Q: The target is the bromodomain of human bromodomain testis-specific protein: RLTNQLQYLQKVVLKDLWKHSFSWPFQRPVDAVKLQLPDYYTIIKNPMDLNTIKKRLENKYYAKASECIEDFNTMFSNCYLYNKPGDDIVLMAQALEKLFMQKLSQM

The starting antibody Fv is: VH: QITLKESGPTLVKPTQTLTLTCTVSGFSLTSRGVHWIRQPPGKALEWLGVILSTDMVKYNAAFMSRLTITKDNSKNQVVLTMNNMDPVDTATYYCARFNDVLLAFDYWGQGTLVTVSS VL: DIQMTQSPSSLSASVGDRVTITCKASQDISSYLAWYQQKPGKAPKLLIYDASSRYTGVPDRFSGSGYGTDFTFTISSLQPEDIATYFCQQSLSSPLTFGQGTKLEIK

A: All structures and binding outcomes here are predictions, with no measurements behind them.

Q: Numbering each chain sequentially, with H: for heavy, L: for light and no prefix for the target, is L:L92S a stronger or weaker binder than the start?

A: Stronger, as predicted, and it becomes the incumbent. Both leucine and serine at this CDR-L3 position form a backbone-to-backbone hydrogen bond with Ser21, so the contacts leave the gain unexplained.

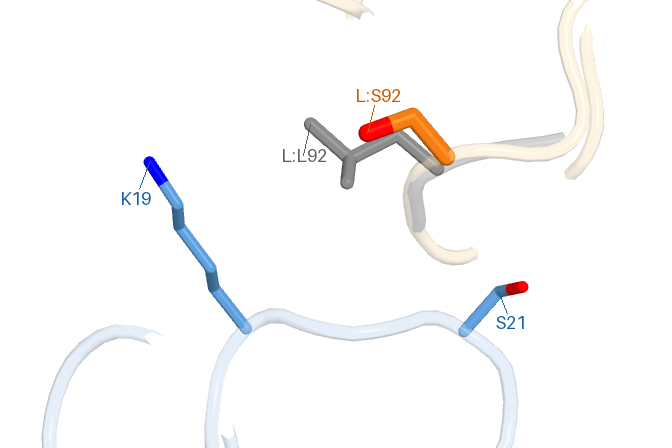
L:L92S near Lys19 and Ser21, with the old side chain gray, the new one orange and target residues blue. The close-ups each come from a single predicted structure, whose polar contacts are dashed; only those that persist from model to model count as bonds in the text.

Q: Should I prioritize L:S91E?

A: No, predicted binding falls. The backbone hydrogen bond to Ser21 survives, so the cost may lie in accommodating a longer, charged side chain in CDR-L3.

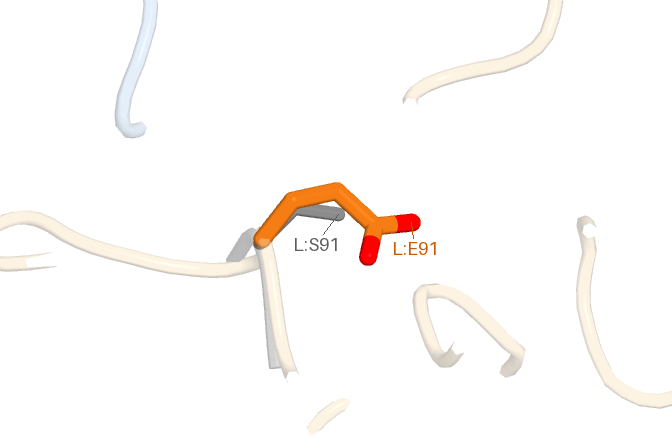
Close-up of L:S91E.

Q: Does H:S53K + H:M56I bind less well than the incumbent?

A: Yes, far less well in the prediction. In CDR-H2, H:Ser53 hydrogen-bonds to Asp88 through both backbone and side chain, while H:Met56 lies against Trp24, Pro25 and Leu35. The variant cannot be placed reliably on the target. Losing the small hydroxyl or the flexible methionine could be responsible.

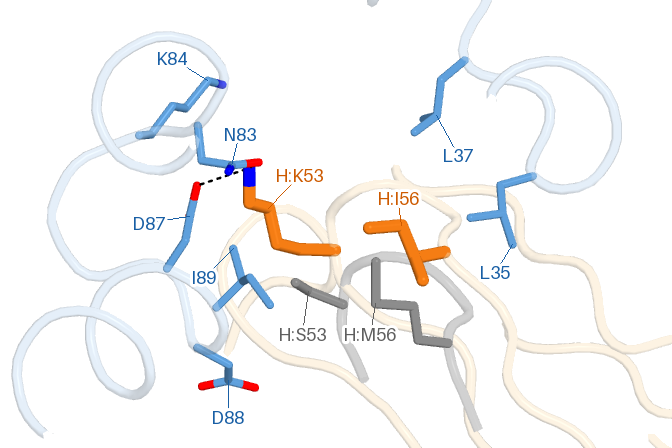
H:S53K + H:M56I, with target residues including Leu35, Asp88 and Ile89.

Q: Does H:M56W retain, exceed or fall short of the incumbent's binding?

A: It is predicted to fall far short. Tryptophan keeps methionine's partners and reaches Ile89, and the light chain gains contacts with His20 and Ser21. However, H:Leu52 loses Pro25, H:Thr54 loses Ile89 and H:Asp100 loses Asp88, suggesting that the bulky ring displaces its neighbors.

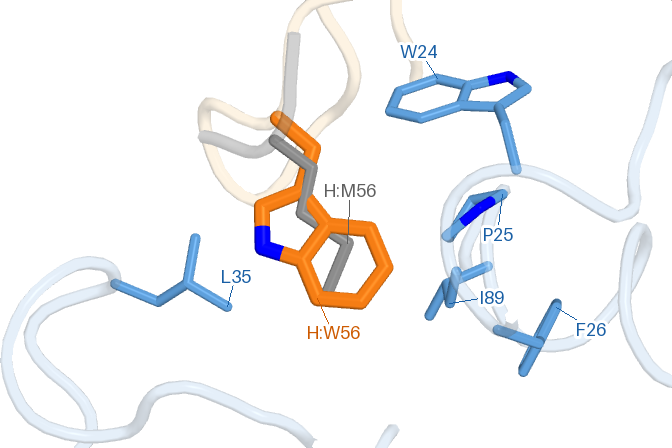
H:M56W beside Trp24, Pro25, Phe26, Leu35 and Ile89.

Q: Is H:S31H + L:L96E stronger or weaker?

A: Neither; modelled binding is about equal, so the incumbent stays. H:His31 preserves serine's hydrogen bonds to Asp87 and the Asp88 backbone, and L:Glu96, like leucine, only grazes Ser21. L:Ser94 gains contact with Ser21, while CDR-H3 loses some packing against Asp88 and Leu91.

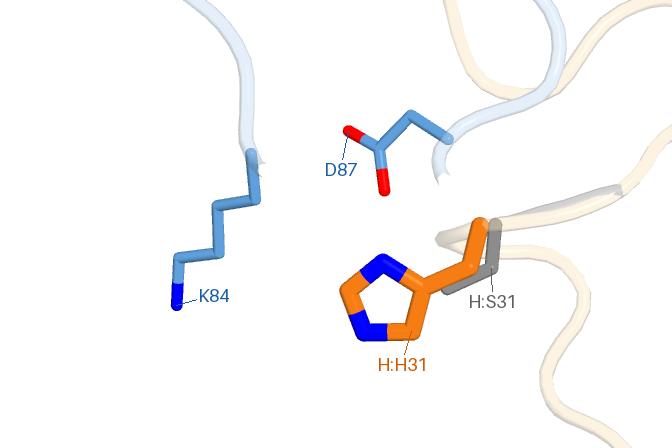
H:S31H near Lys84 and Asp87.

Q: Does H:T30R + H:L103M deserve priority?

A: Yes, predicted binding rises, and both changes carry forward. H:Arg30 in CDR-H1 hardly reaches Asp87, just like threonine, so no salt bridge is evident. H:Met103 in CDR-H3 takes over leucine's contact with Phe22. Its flexible chain may fit the aromatic ring better, but neither change can be credited alone.

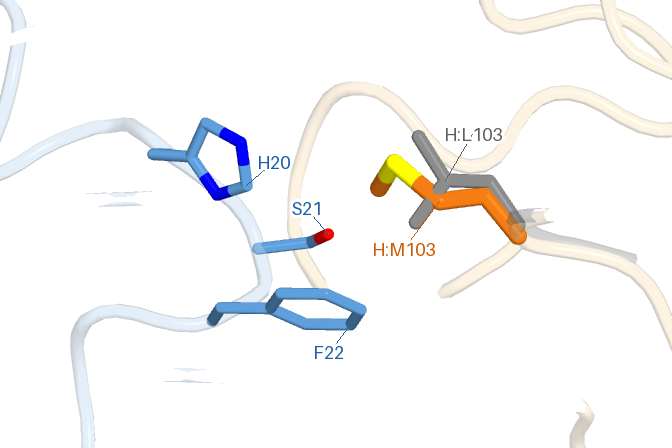
H:L103M beside His20, Ser21 and Phe22.

Q: Does L:S92D bind less well than this incumbent?

A: Yes, it is computed to bind less well. The backbone bond to Ser21 persists, and H:Arg32 and L:Ser93 even gain hydrogen bonds to the backbones of Gly86 and Lys19, respectively. These contacts do not explain the loss, though partly shielding a carboxylate from water could be costly.

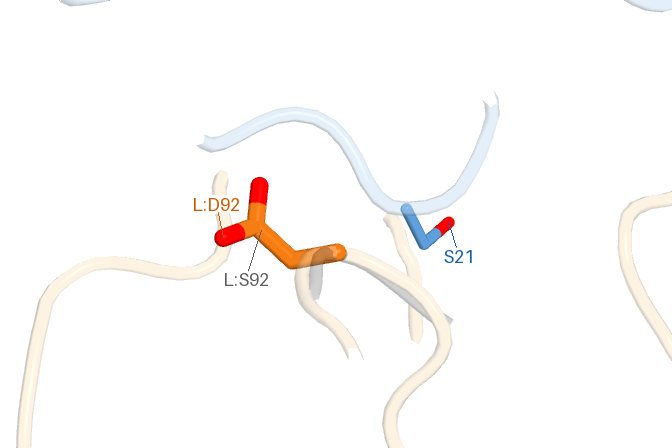
L:S92D beside Ser21.

Q: Does H:F98M + L:S92A + L:S94L retain, exceed or fall short of the incumbent's binding?

A: It slightly exceeds it in the prediction and becomes the incumbent. H:Met98 rests against Phe22 as phenylalanine does, and L:Ala92 keeps the backbone bond to Ser21. Where L:Ser94 only brushes Ser21, leucine packs against both Ser21 and Trp24. That added nonpolar contact plausibly helps, although its share is unknown.

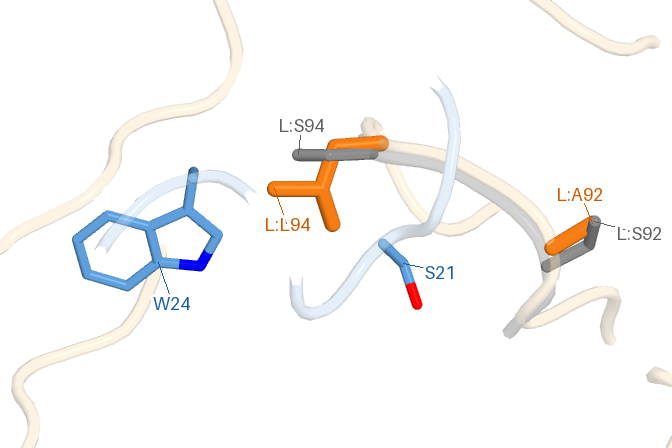
L:S92A + L:S94L near Ser21 and Trp24.

Q: Which describes H:G33M + H:D100P + L:S31K, stronger or weaker?

A: Weaker, by prediction. H:Met33 keeps glycine's backbone bond to Asp88 and adds packing against Asp88 and Met92, while H:Pro100 retains aspartate's partners. H:Arg32 gains contacts too, but H:Ser31 loses its hydrogen bond to Asp87 and H:Ser53 its backbone bond to Asp88. L:Lys31, replacing a serine with no stable contact, sits near the target's Lys98. Crowding around Asp88 and charge repulsion may both contribute.

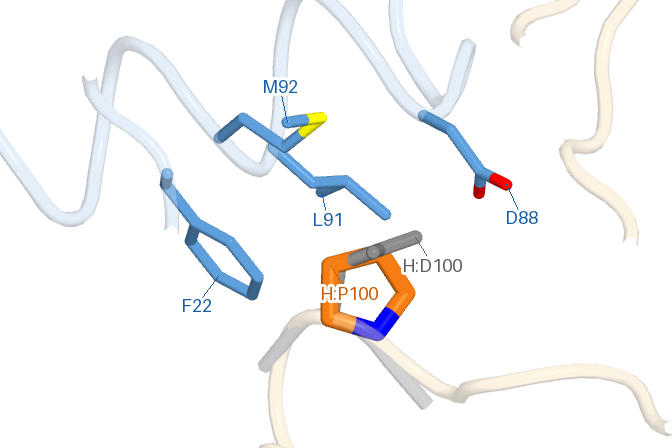
H:D100P among Phe22, Asp88, Leu91 and Met92.

Q: Should I prioritize H:S31T + H:V57T?

A: There is no particular reason to; expected binding is about unchanged. H:Thr31 loses the hydrogen bond to Asp87 but keeps the backbone bond to Asp88, hinting that the former is dispensable. H:Thr57, like valine, scarcely meets Trp24, and L:Tyr32 gains contact with His20.

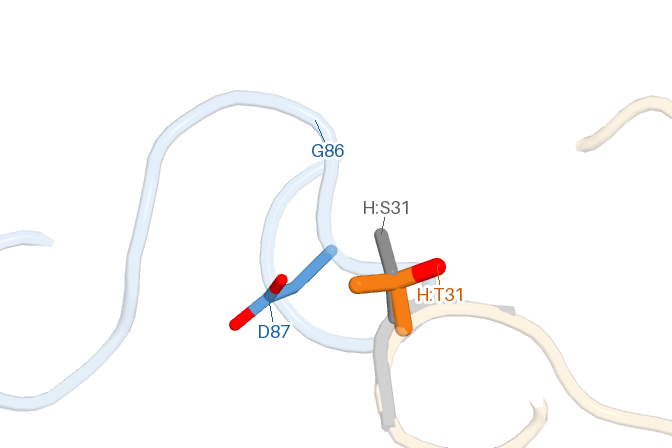
H:S31T near Gly86 and Asp87.

Q: Does H:S31N + H:D100M bind less well?

A: No, about as well in the model, and the incumbent stays. H:Asn31 preserves serine's hydrogen bonds. H:Met100 keeps Phe22 and Leu91 and trades Asp88 for Met92. These nonpolar partners should suit methionine, but packing lost elsewhere against Trp24, Pro25 and Leu91 may offset any benefit.

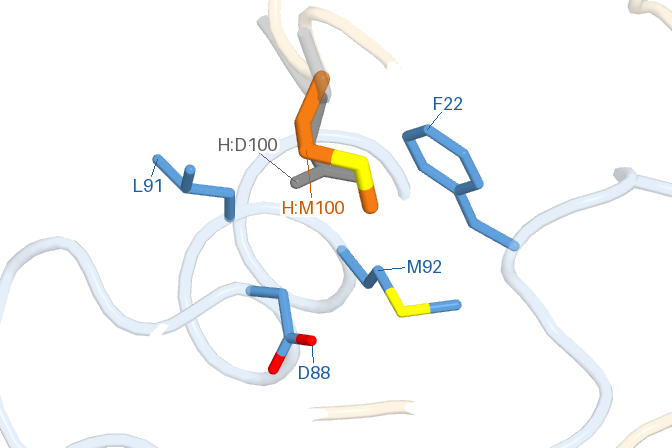
H:D100M among Phe22, Asp88, Leu91 and Met92.

Q: Does H:S31I + H:D100P + L:A92D retain, exceed or fall short of the incumbent's binding?

A: It is predicted to retain it, without displacing the incumbent. H:Ile31 gives up the Asp87 hydrogen bond, H:Pro100 loses contact with Asp88, and L:Asp92 forms a salt bridge with Lys19. That bridge is absent from the earlier L:Asp92 variant, so aspartate's effect may depend on its surroundings.

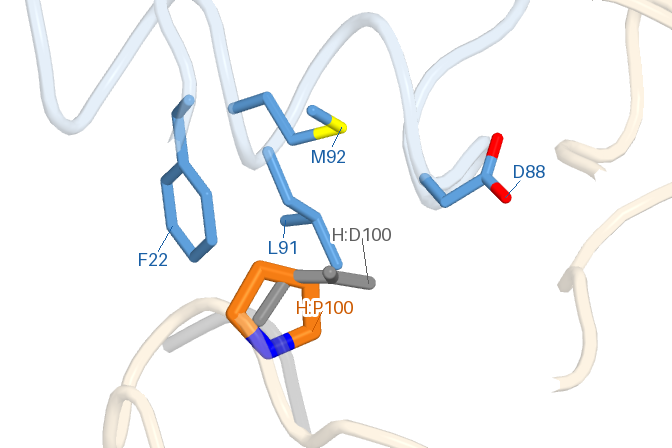
H:D100P with Phe22, Asp88, Leu91 and Met92.

Q: Is H:L52F + H:D100M + L:L94N a stronger or weaker binder?

A: A far weaker one, as modelled. H:Phe52 keeps leucine's partners, Trp24, Pro25, Asp88 and Met92, but nearby H:Val50 loses Trp24 and H:Thr54 loses Ile89. L:Asn94 hydrogen-bonds to the Ser21 backbone and no longer reaches Trp24. Since H:Met100 is tolerated in another combination, suspicion falls on the larger ring or the loss of L:Leu94, though neither is isolated.

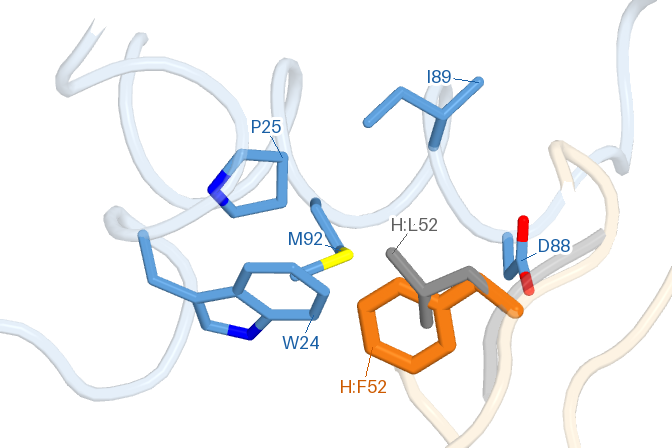
H:L52F among Trp24, Pro25, Asp88, Ile89 and Met92.

Q: Should H:L52N + L:S93I be a priority?

A: Not particularly; computed binding hardly moves. H:Asn52 keeps only Trp24 of leucine's partners, while L:Ile93 packs against Lys19, which serine only skims. The new contact may compensate, or the CDR-H2 site may accept lost packing more readily than added bulk.

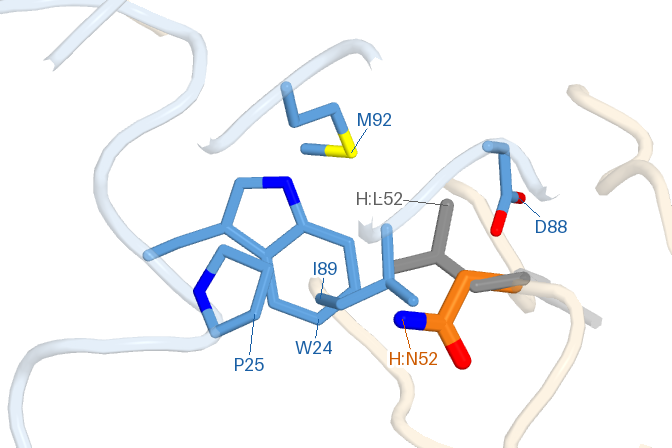
H:L52N among Trp24, Pro25, Asp88, Ile89 and Met92.

Q: Does H:V57R + H:V101L bind less well than the incumbent?

A: No, it is predicted to bind about as well, and neither change is kept. H:Arg57 remains at the fringe of Trp24, and H:Leu101 meets Leu91 as valine does, a conservative exchange of aliphatic side chains.

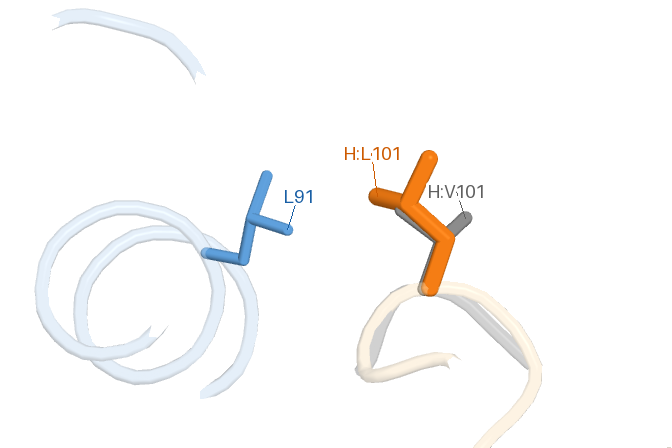
H:V101L beside Leu91.

Q: Which design ranks best overall?

A: The one carrying H:T30R + H:F98M + H:L103M + L:L92A + L:S94L relative to the start. It is predicted to bind far better than the start, with a confidently modelled interface.

Its sequence is: VH: QITLKESGPTLVKPTQTLTLTCTVSGFSLRSRGVHWIRQPPGKALEWLGVILSTDMVKYNAAFMSRLTITKDNSKNQVVLTMNNMDPVDTATYYCARMNDVLMAFDYWGQGTLVTVSS VL: DIQMTQSPSSLSASVGDRVTITCKASQDISSYLAWYQQKPGKAPKLLIYDASSRYTGVPDRFSGSGYGTDFTFTISSLQPEDIATYFCQQSASLPLTFGQGTKLEIK

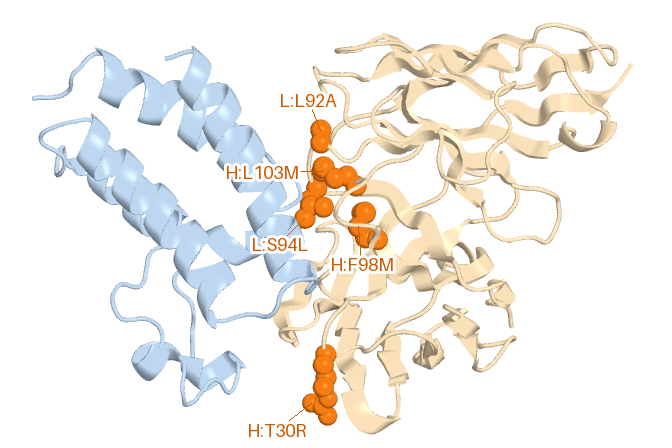
The final complex, with the target pale blue, the binder pale orange and side chains that differ from the start as orange spheres.

Q: What does this target want from a binder?

A: The predictions favor hydrogen bonds to Asp88 alongside nonpolar packing of moderate bulk. Asp88 is held by the backbones of H:Ser31, H:Gly33 and H:Ser53, plus the H:Ser53 hydroxyl. H:Ser31 accepts varied replacements, while the other two appear best left small.

Phe22 is covered by the flexible H:Met98 and H:Met103 together with H:Asp100, and Leu91 accepts valine or leucine at H:101. The Trp24 and Pro25 patch suits H:Leu52 and H:Met56, with L:Leu94 also reaching Trp24. Ser21 bonds to the CDR-L3 backbone, where small, uncharged side chains at L:91 and L:92 are favored.

The predictions argue against tryptophan at H:56 and glutamate at L:91, and against aspartate at L:92 as a lone change. Less certainly, because they come in combinations, they also disfavor added bulk at H:33, H:52 and H:53, and positive charge near Lys98.